Client: The target is acyl-CoA thioester hydrolase from Alphaproteobacteria, with this sequence: MSQNSSSEKDPTIPYDMPIEVLPSDIDMMGHVNNTIYLRWVQEAATEHWDAVAHEDDHTAMVWLITRHEIDYKRPAFEGDKLVARTWVGYYEHHKCERFTEIIRLSDKRIMASVRTLWCPISQETKRTVRLSEEQIGRYSKGRKPA

The starting minibinder is: QKKLSEEELFQLVRQAFEEALEENKGDDGEEFSEEFFEAFAKAFELFRKNGKSSREFFSFQFSFFQ

The two are predicted to dock like this:
């Protein structure tokens, strides 16, 4: 049976990106450098966007992170098998909220929990974009409730 | 116009980001300006025109802000 064209690109369904911890990711204290978690957050969000964006939107916009809020819960080490699990939140103040958890697969524990604000910018105008209602429905949980 | 090497592309974009951020000194300093949003979108377009993927662009952007 052919794939249904609706809802298969639903960004509220979490997207998982496998992570390989490299020797270069480890700091002098012997665990994953705290800044590396943000690299993984950005990479996972980019993969998710590439997977769910309609072609016209993918061509028309680029996204800039304007804020990260990260809780470092547990250190990760070389050899750990991790996944970045990422999903979208509300559209508020012309920015899209995104959540990411960095999860160790061996014990399912969360290494870091992240909230990120993404600002869409038009490739045509080079200015910030106000998403249409259709785009808000495609790429967020909707407008944040009052 | 001659093709940009990877190093030339990165330096050109780095300089553009630095100039856009410098112009915002003395501003509220809390958010990116319209000038920086414009520089960001132009940098992405330039990367794409030079055969760079979205992943490559965001890796560069991440490194610039670290």
């Amino acid at each position: 049976m052919s794939q249904n064209s609706s809802s298969e690109k639903d960004p509220t369904i979490p997207y998982d990106m496998p992570i390989e911890v490299l020797p270069s990711d480890i700091d002098m204290m012997g665990h994953v450098n705290n800044t590396i978690y943000l690299r993984w957050v950005q990479e996972a969000a980019t993969e998710h966007w590439d997977a769910v964006a309609h072609e016209d939107d993918h061509t028309a916009m680029v996204w800039l992170i304007t804020r990260h809020e990260i809780d470092y819960k547990r250190p990760a080490f070389e050899g750990d098998k991790l996944v970045a699990r990422t999903w979208v939140g509300y559209y508020e103040h012309h920015k899209c909220e995104r959540f990411t958890e960095i999860i160790r697969l061996s014990d399912k524990r969360i290494m870091a929990s992240v909230r990120t604000l993404w600002c869409p910018i038009s490739q045509e105008t080079k200015r910030t974009v106000r998403l249409s209602e259709e785009q808000i429905g495609r790429y967020s949980k909707g407008r944040k409730p009052a | 116009q001659k093709k940009l090497s990877e190093e030339e592309l990165f330096q050109l974009v780095r300089q553009a980001f630095e100039e856009a951020l410098e112009e915002n000194k003395g501003d509220d300093g809390e958010e990116f300006s319209e000038e920086f949003f414009e520089a960001f979108a132009k940098a992405f377009e330039l990367f794409r025109k030079n055969g760079k993927s979205s992943r490559e662009f965001f890796s560069f952007q991440f490194s610039f802000f670290q």

Consultant: All structures here, and every verdict on whether a change helps binding, are computed rather than measured.

Client: What does F37Q/K42R/E45Q do in the binder's second helix?

Consultant: It is predicted to be damaging. Binder Phe37 originally nestles among target Leu64, Cys119, Ile121 and Thr128, while Lys42 leans on target Lys126 and Glu45 forms a salt bridge with it. The mutant cannot be placed reliably. Losing both a hydrophobic ring and a charge pair may be why, though no single change can be blamed. The starting design stays.

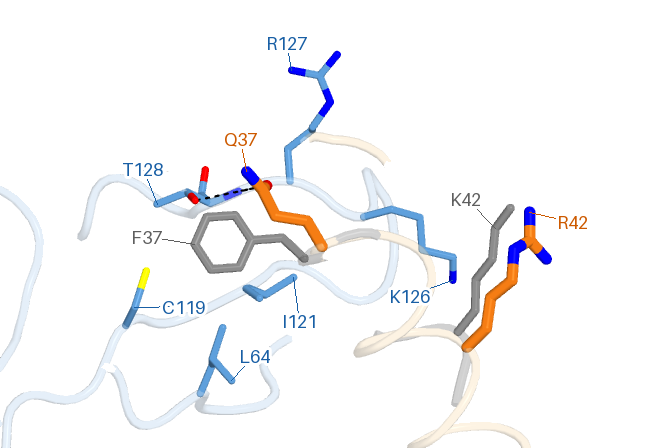
F37Q and K42R near target Leu64, Ile121 and Lys126, with old side chains gray, new ones orange and target residues blue. The close-ups each come from a single predicted structure, whose polar contacts are dashed; the description keeps to bonds found in a majority of the models.

Client: And F62H, in the third helix?

Consultant: That is expected to hurt, so it is dropped. Binder Phe62 rests against Leu38 and Arg39 on a target helix, and with histidine the binding arrangement becomes uncertain. In this design, a smaller, more polar ring may hold that patch less well.

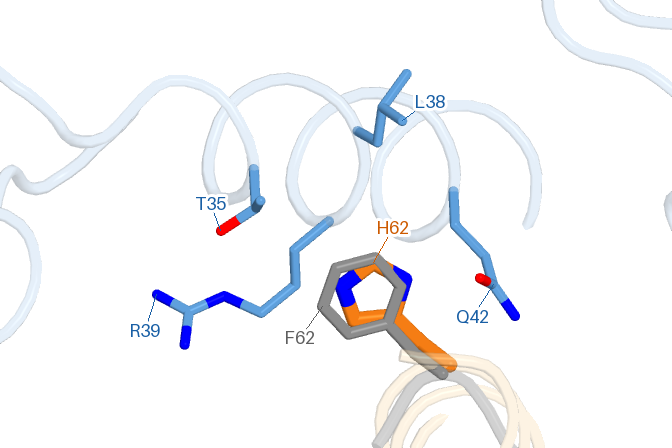
F62H beside target Leu38, Arg39 and Gln42.

Client: How does R48N in the second helix fare?

Consultant: It is predicted to be advantageous and becomes the best design so far. Binder Arg48 only grazes target Thr59 and Gln123, and Asn48 makes no lasting contact. Elsewhere, a backbone hydrogen bond between binder Phe58 and target Gln42 disappears. These contacts don't explain the gain.

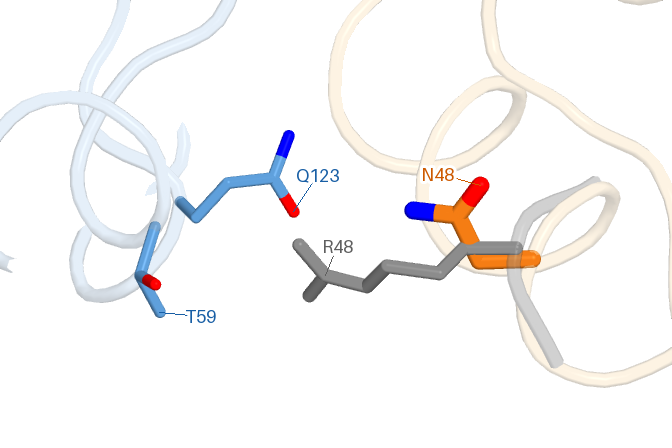
R48N with target Thr59 and Gln123.

Client: With Asn48 in place, what about E31R/F37V/F62H?

Consultant: This mutant is expected to hurt badly, and it has no dependable placement. Glu31, in a binder loop, pairs with target Lys95, which arginine would probably repel. Valine would fill less of the hydrophobic site around binder Phe37, and the ring facing target Leu38 and Arg39 changes too. Their shares in the loss can't be separated.

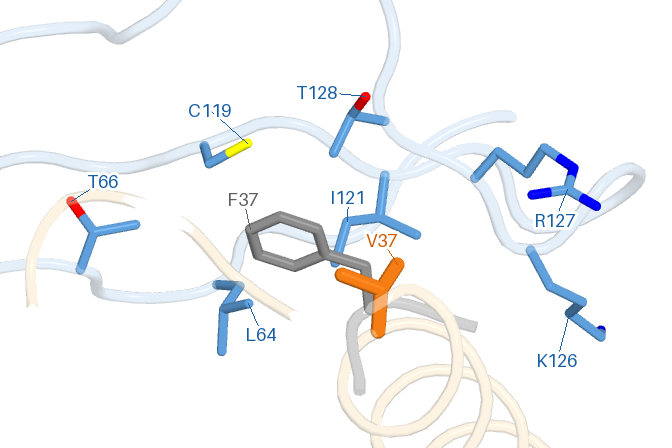
F37V among target Leu64, Cys119, Ile121 and Thr128.

Client: What if F62H alone is added to the Asn48 design?

Consultant: It is predicted to be severely damaging. Phenylalanine's packing against target Leu38 and Arg39 again gives way to an uncertain complex, so Asn48 evidently doesn't compensate.

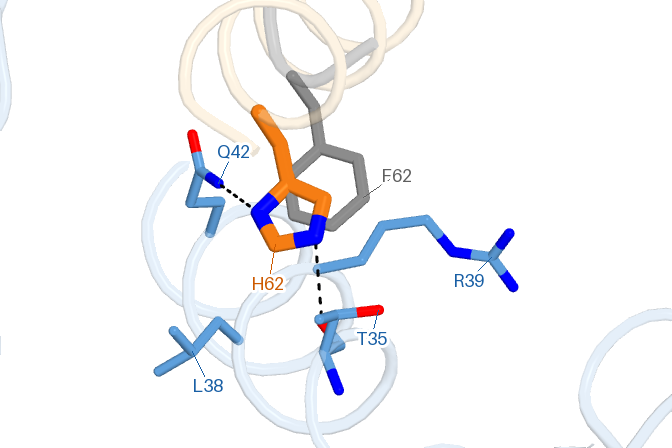
F62H near target Thr35, Leu38, Arg39 and Gln42.

Client: And F32E/F37H/F40I, spanning the loop and second helix?

Consultant: Together they are expected to hurt greatly. Binder Phe32, Phe37 and Phe40 all touch target Leu64, with Phe32 also reaching Thr66, and Phe40 reaching Val62, Trp63 and Ile121. No trustworthy arrangement emerges for the mutant. Charge and polarity probably suit these largely hydrophobic strands poorly, though the changes are only judged as a group.

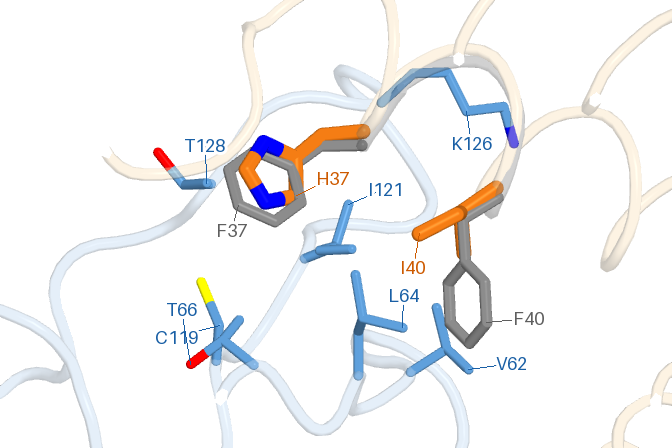
F37H and F40I, laid onto the earlier design's pose, near target Val62, Leu64 and Ile121.

Client: What happens with E38M in the second helix?

Consultant: The change is predicted to be highly damaging. Binder Glu38 lies against target Lys126, whereas the methionine mutant has no clear position. Negative charge may be useful near that lysine, even without a salt bridge.

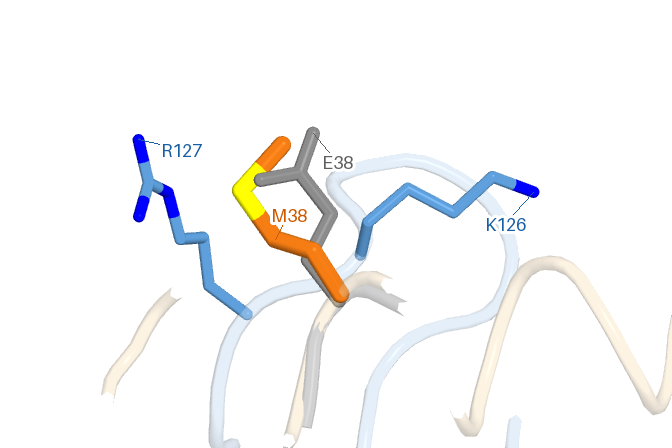
E38M beside target Lys126 and Arg127.

Client: How about S59R in the third helix?

Consultant: Here it is expected to hurt a great deal. Binder Ser59 has no consistent contact with the target, and arginine leaves the complex unresolved. With no contact to lose, the cause is unclear, though this design may struggle to accommodate a long side chain there.

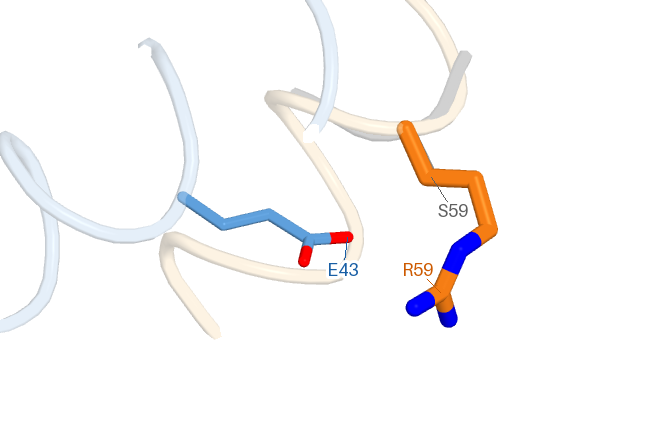
S59R near target Glu43.

Client: Back in the second helix, what does E38R do?

Consultant: It is predicted to be very damaging. Glutamate's contact with target Lys126 is replaced by no reliable fit at all. Arginine could repel the lysine, but neutral methionine also fares badly, so losing the acid is the likelier shared cause.

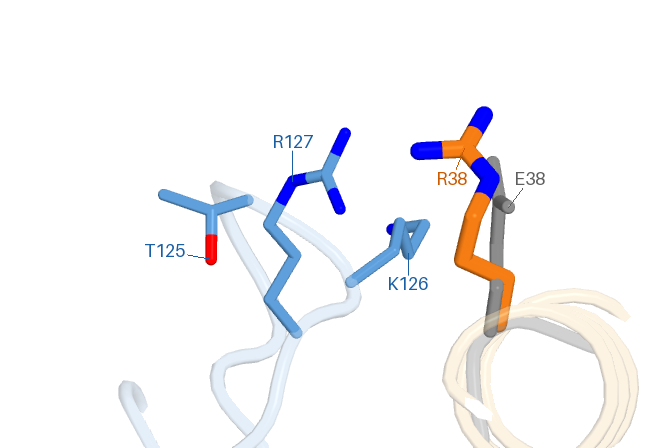
E38R with target Thr125, Lys126 and Arg127.

Client: And E45D, further along that helix?

Consultant: Aspartate is expected to hurt substantially. Binder Glu45 forms a salt bridge with target Lys126, and the mutant's docking is uncertain. Since the charge is unchanged and the side chain is one carbon shorter, reach seems to matter.

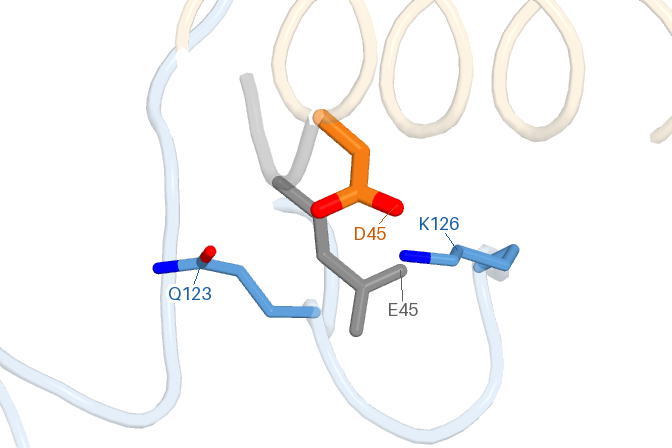
E45D near target Gln123 and Lys126.

Client: What does F62T give?

Consultant: A mutant predicted to be strongly damaging, with no settled position on the target. Small, branched threonine probably cannot cover target Leu38 and Arg39 as a ring does.

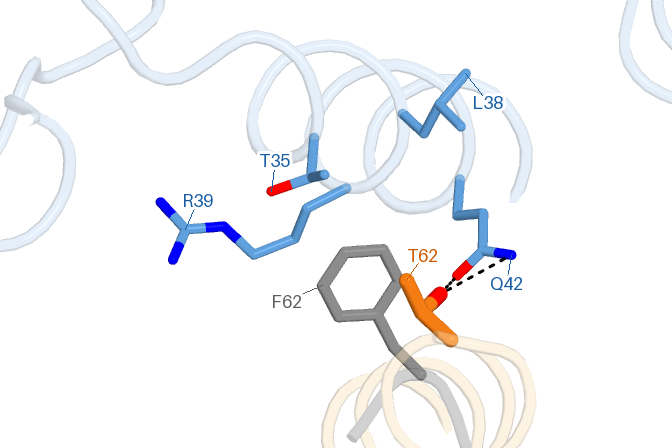
F62T facing target Leu38, Arg39 and Gln42.

Client: What about E31D in the loop?

Consultant: It is expected to hurt markedly. Binder Glu31 makes a salt bridge with target Lys95, while aspartate yields no credible complex. As at position 45, the shorter acid may not reach its partner.

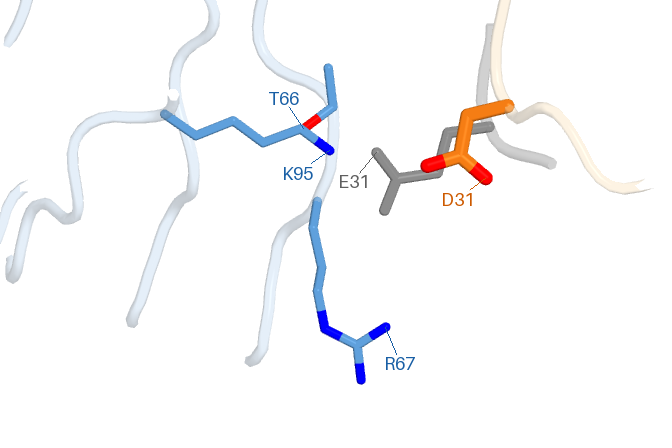
E31D near target Thr66, Arg67 and Lys95.

Client: And A41V in the second helix?

Consultant: That is predicted to be seriously damaging, leaving the R48N mutant as the best design so far. Binder Ala41 sits against target Lys126, and the valine version can't be positioned with confidence. Its branched side chain may crowd a close approach, and valine also favors helices less than alanine.

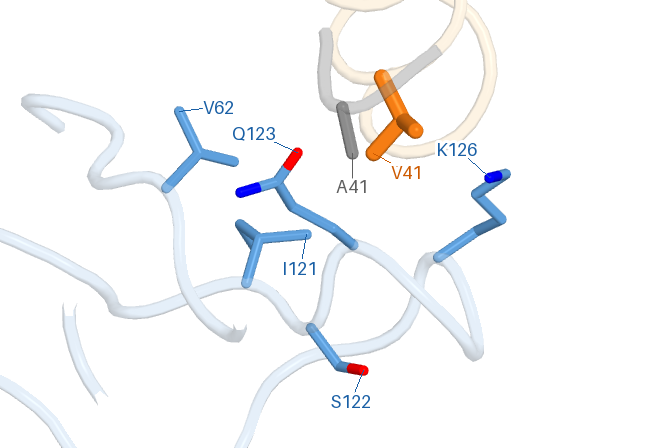
A41V beside target Ile121, Gln123 and Lys126.

Client: How does F58Y in the third helix turn out?

Consultant: It is expected to help and is carried forward with Asn48. Binder Phe58 lies against target Gln42 and Thr46. Tyrosine instead meets target Val62 and Trp63 and hydrogen-bonds to the Trp63 backbone, while binder Phe57 gains contact with Val62. The added hydroxyl plausibly ties this helix to the target strand while preserving aromatic packing.

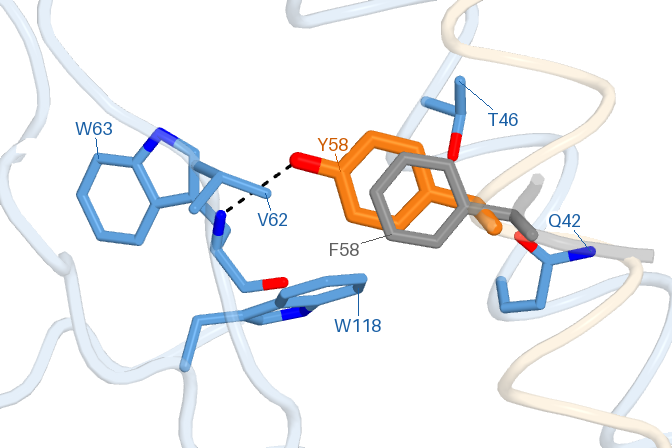
F58Y among target Gln42, Thr46, Val62 and Trp63.

Client: From there, what about F40V/S59R/F62H?

Consultant: The combination is predicted to be advantageous and becomes the best design so far. Binder Val40 keeps phenylalanine's contacts with target Val62 and Ile121 but gives up Trp63 and Leu64. Where Ser59 merely brushes target Gln42, Arg59 forms a salt bridge with target Glu43 and lies against Arg39, despite their like charges. His62 retains the contacts with target Leu38, Arg39 and Gln42. Meanwhile, binder Tyr58 reaches target Trp118, and binder Gln61 touches Leu64 and hydrogen-bonds to the Trp63 backbone.

S59R and F62H are each expected to hurt alone in earlier designs, so context appears to matter. Perhaps the smaller Val40 lets the third helix settle onto the strand, helped by Tyr58, but no mutant isolates that effect.

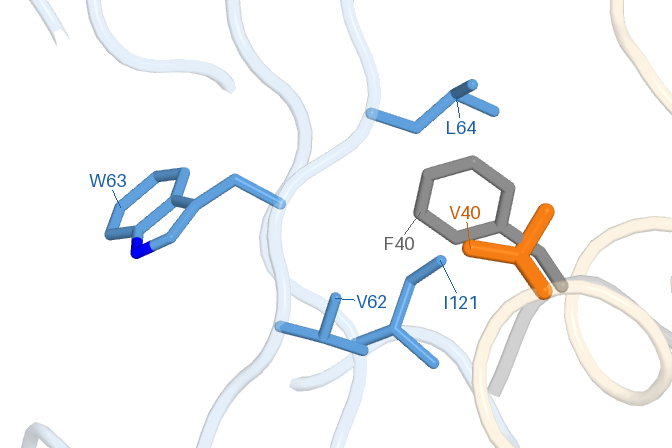
F40V beside target Val62, Trp63, Leu64 and Ile121.

Client: What does F32E do in that design's loop?

Consultant: It is expected to hurt severely and is not kept. Binder Phe32 covers target Leu64 and Thr66, but glutamate touches only Thr66. A charged side chain is probably a poor substitute for the ring beside hydrophobic Leu64.

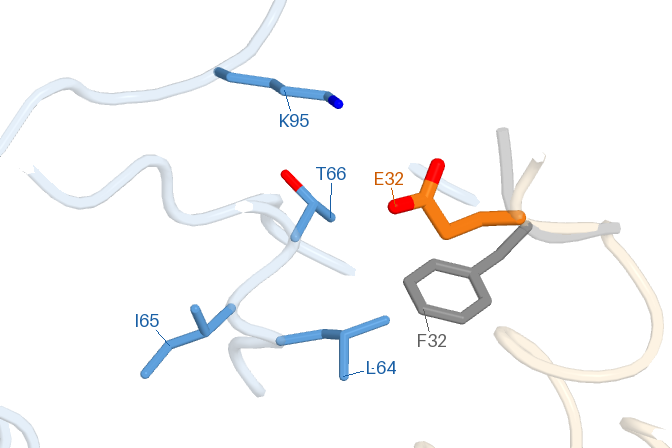
F32E near target Leu64, Thr66 and Lys95.

Client: Which design is best overall?

Consultant: The one carrying F40V/R48N/F58Y/S59R/F62H. It is predicted to be far better than the start, with a confidently modelled interface. Its sequence is: QKKLSEEELFQLVRQAFEEALEENKGDDGEEFSEEFFEAVAKAFELFNKNGKSSREFYRFQHSFFQ

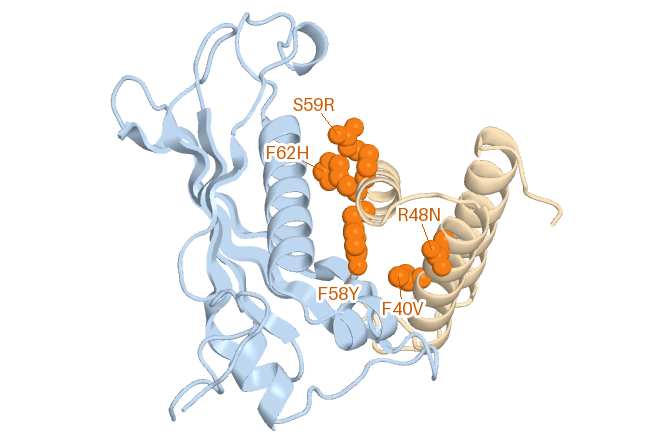
The whole final complex, with the target pale blue, the binder pale orange and side chains that differ from the start as orange spheres.

Client: So what does this target want from a binder?

Consultant: The predictions favor hydrophobic cover over target Val62, Leu64 and Ile121, supplied by binder Phe32, Phe36, Phe37, Val40, Phe44 and Phe57. Of these, only Phe32 is changed in isolation. They also favor tyrosine at 58, which joins Gln61 in hydrogen-bonding to the target's Trp63 backbone.

Around that core, they favor glutamate at binder position 31 for target Lys95, glutamates at 38 and 45 for target Lys126, and a small alanine at 41. Asparagine is preferred to arginine at 48, for unclear reasons. They argue against shortening the acids at 31 and 45, removing the acid at 38, putting charge at 32, or replacing the ring at 62 with threonine. Arg59 and His62, facing the target helix, are favored only together, in the design that also has Val40 and Tyr58.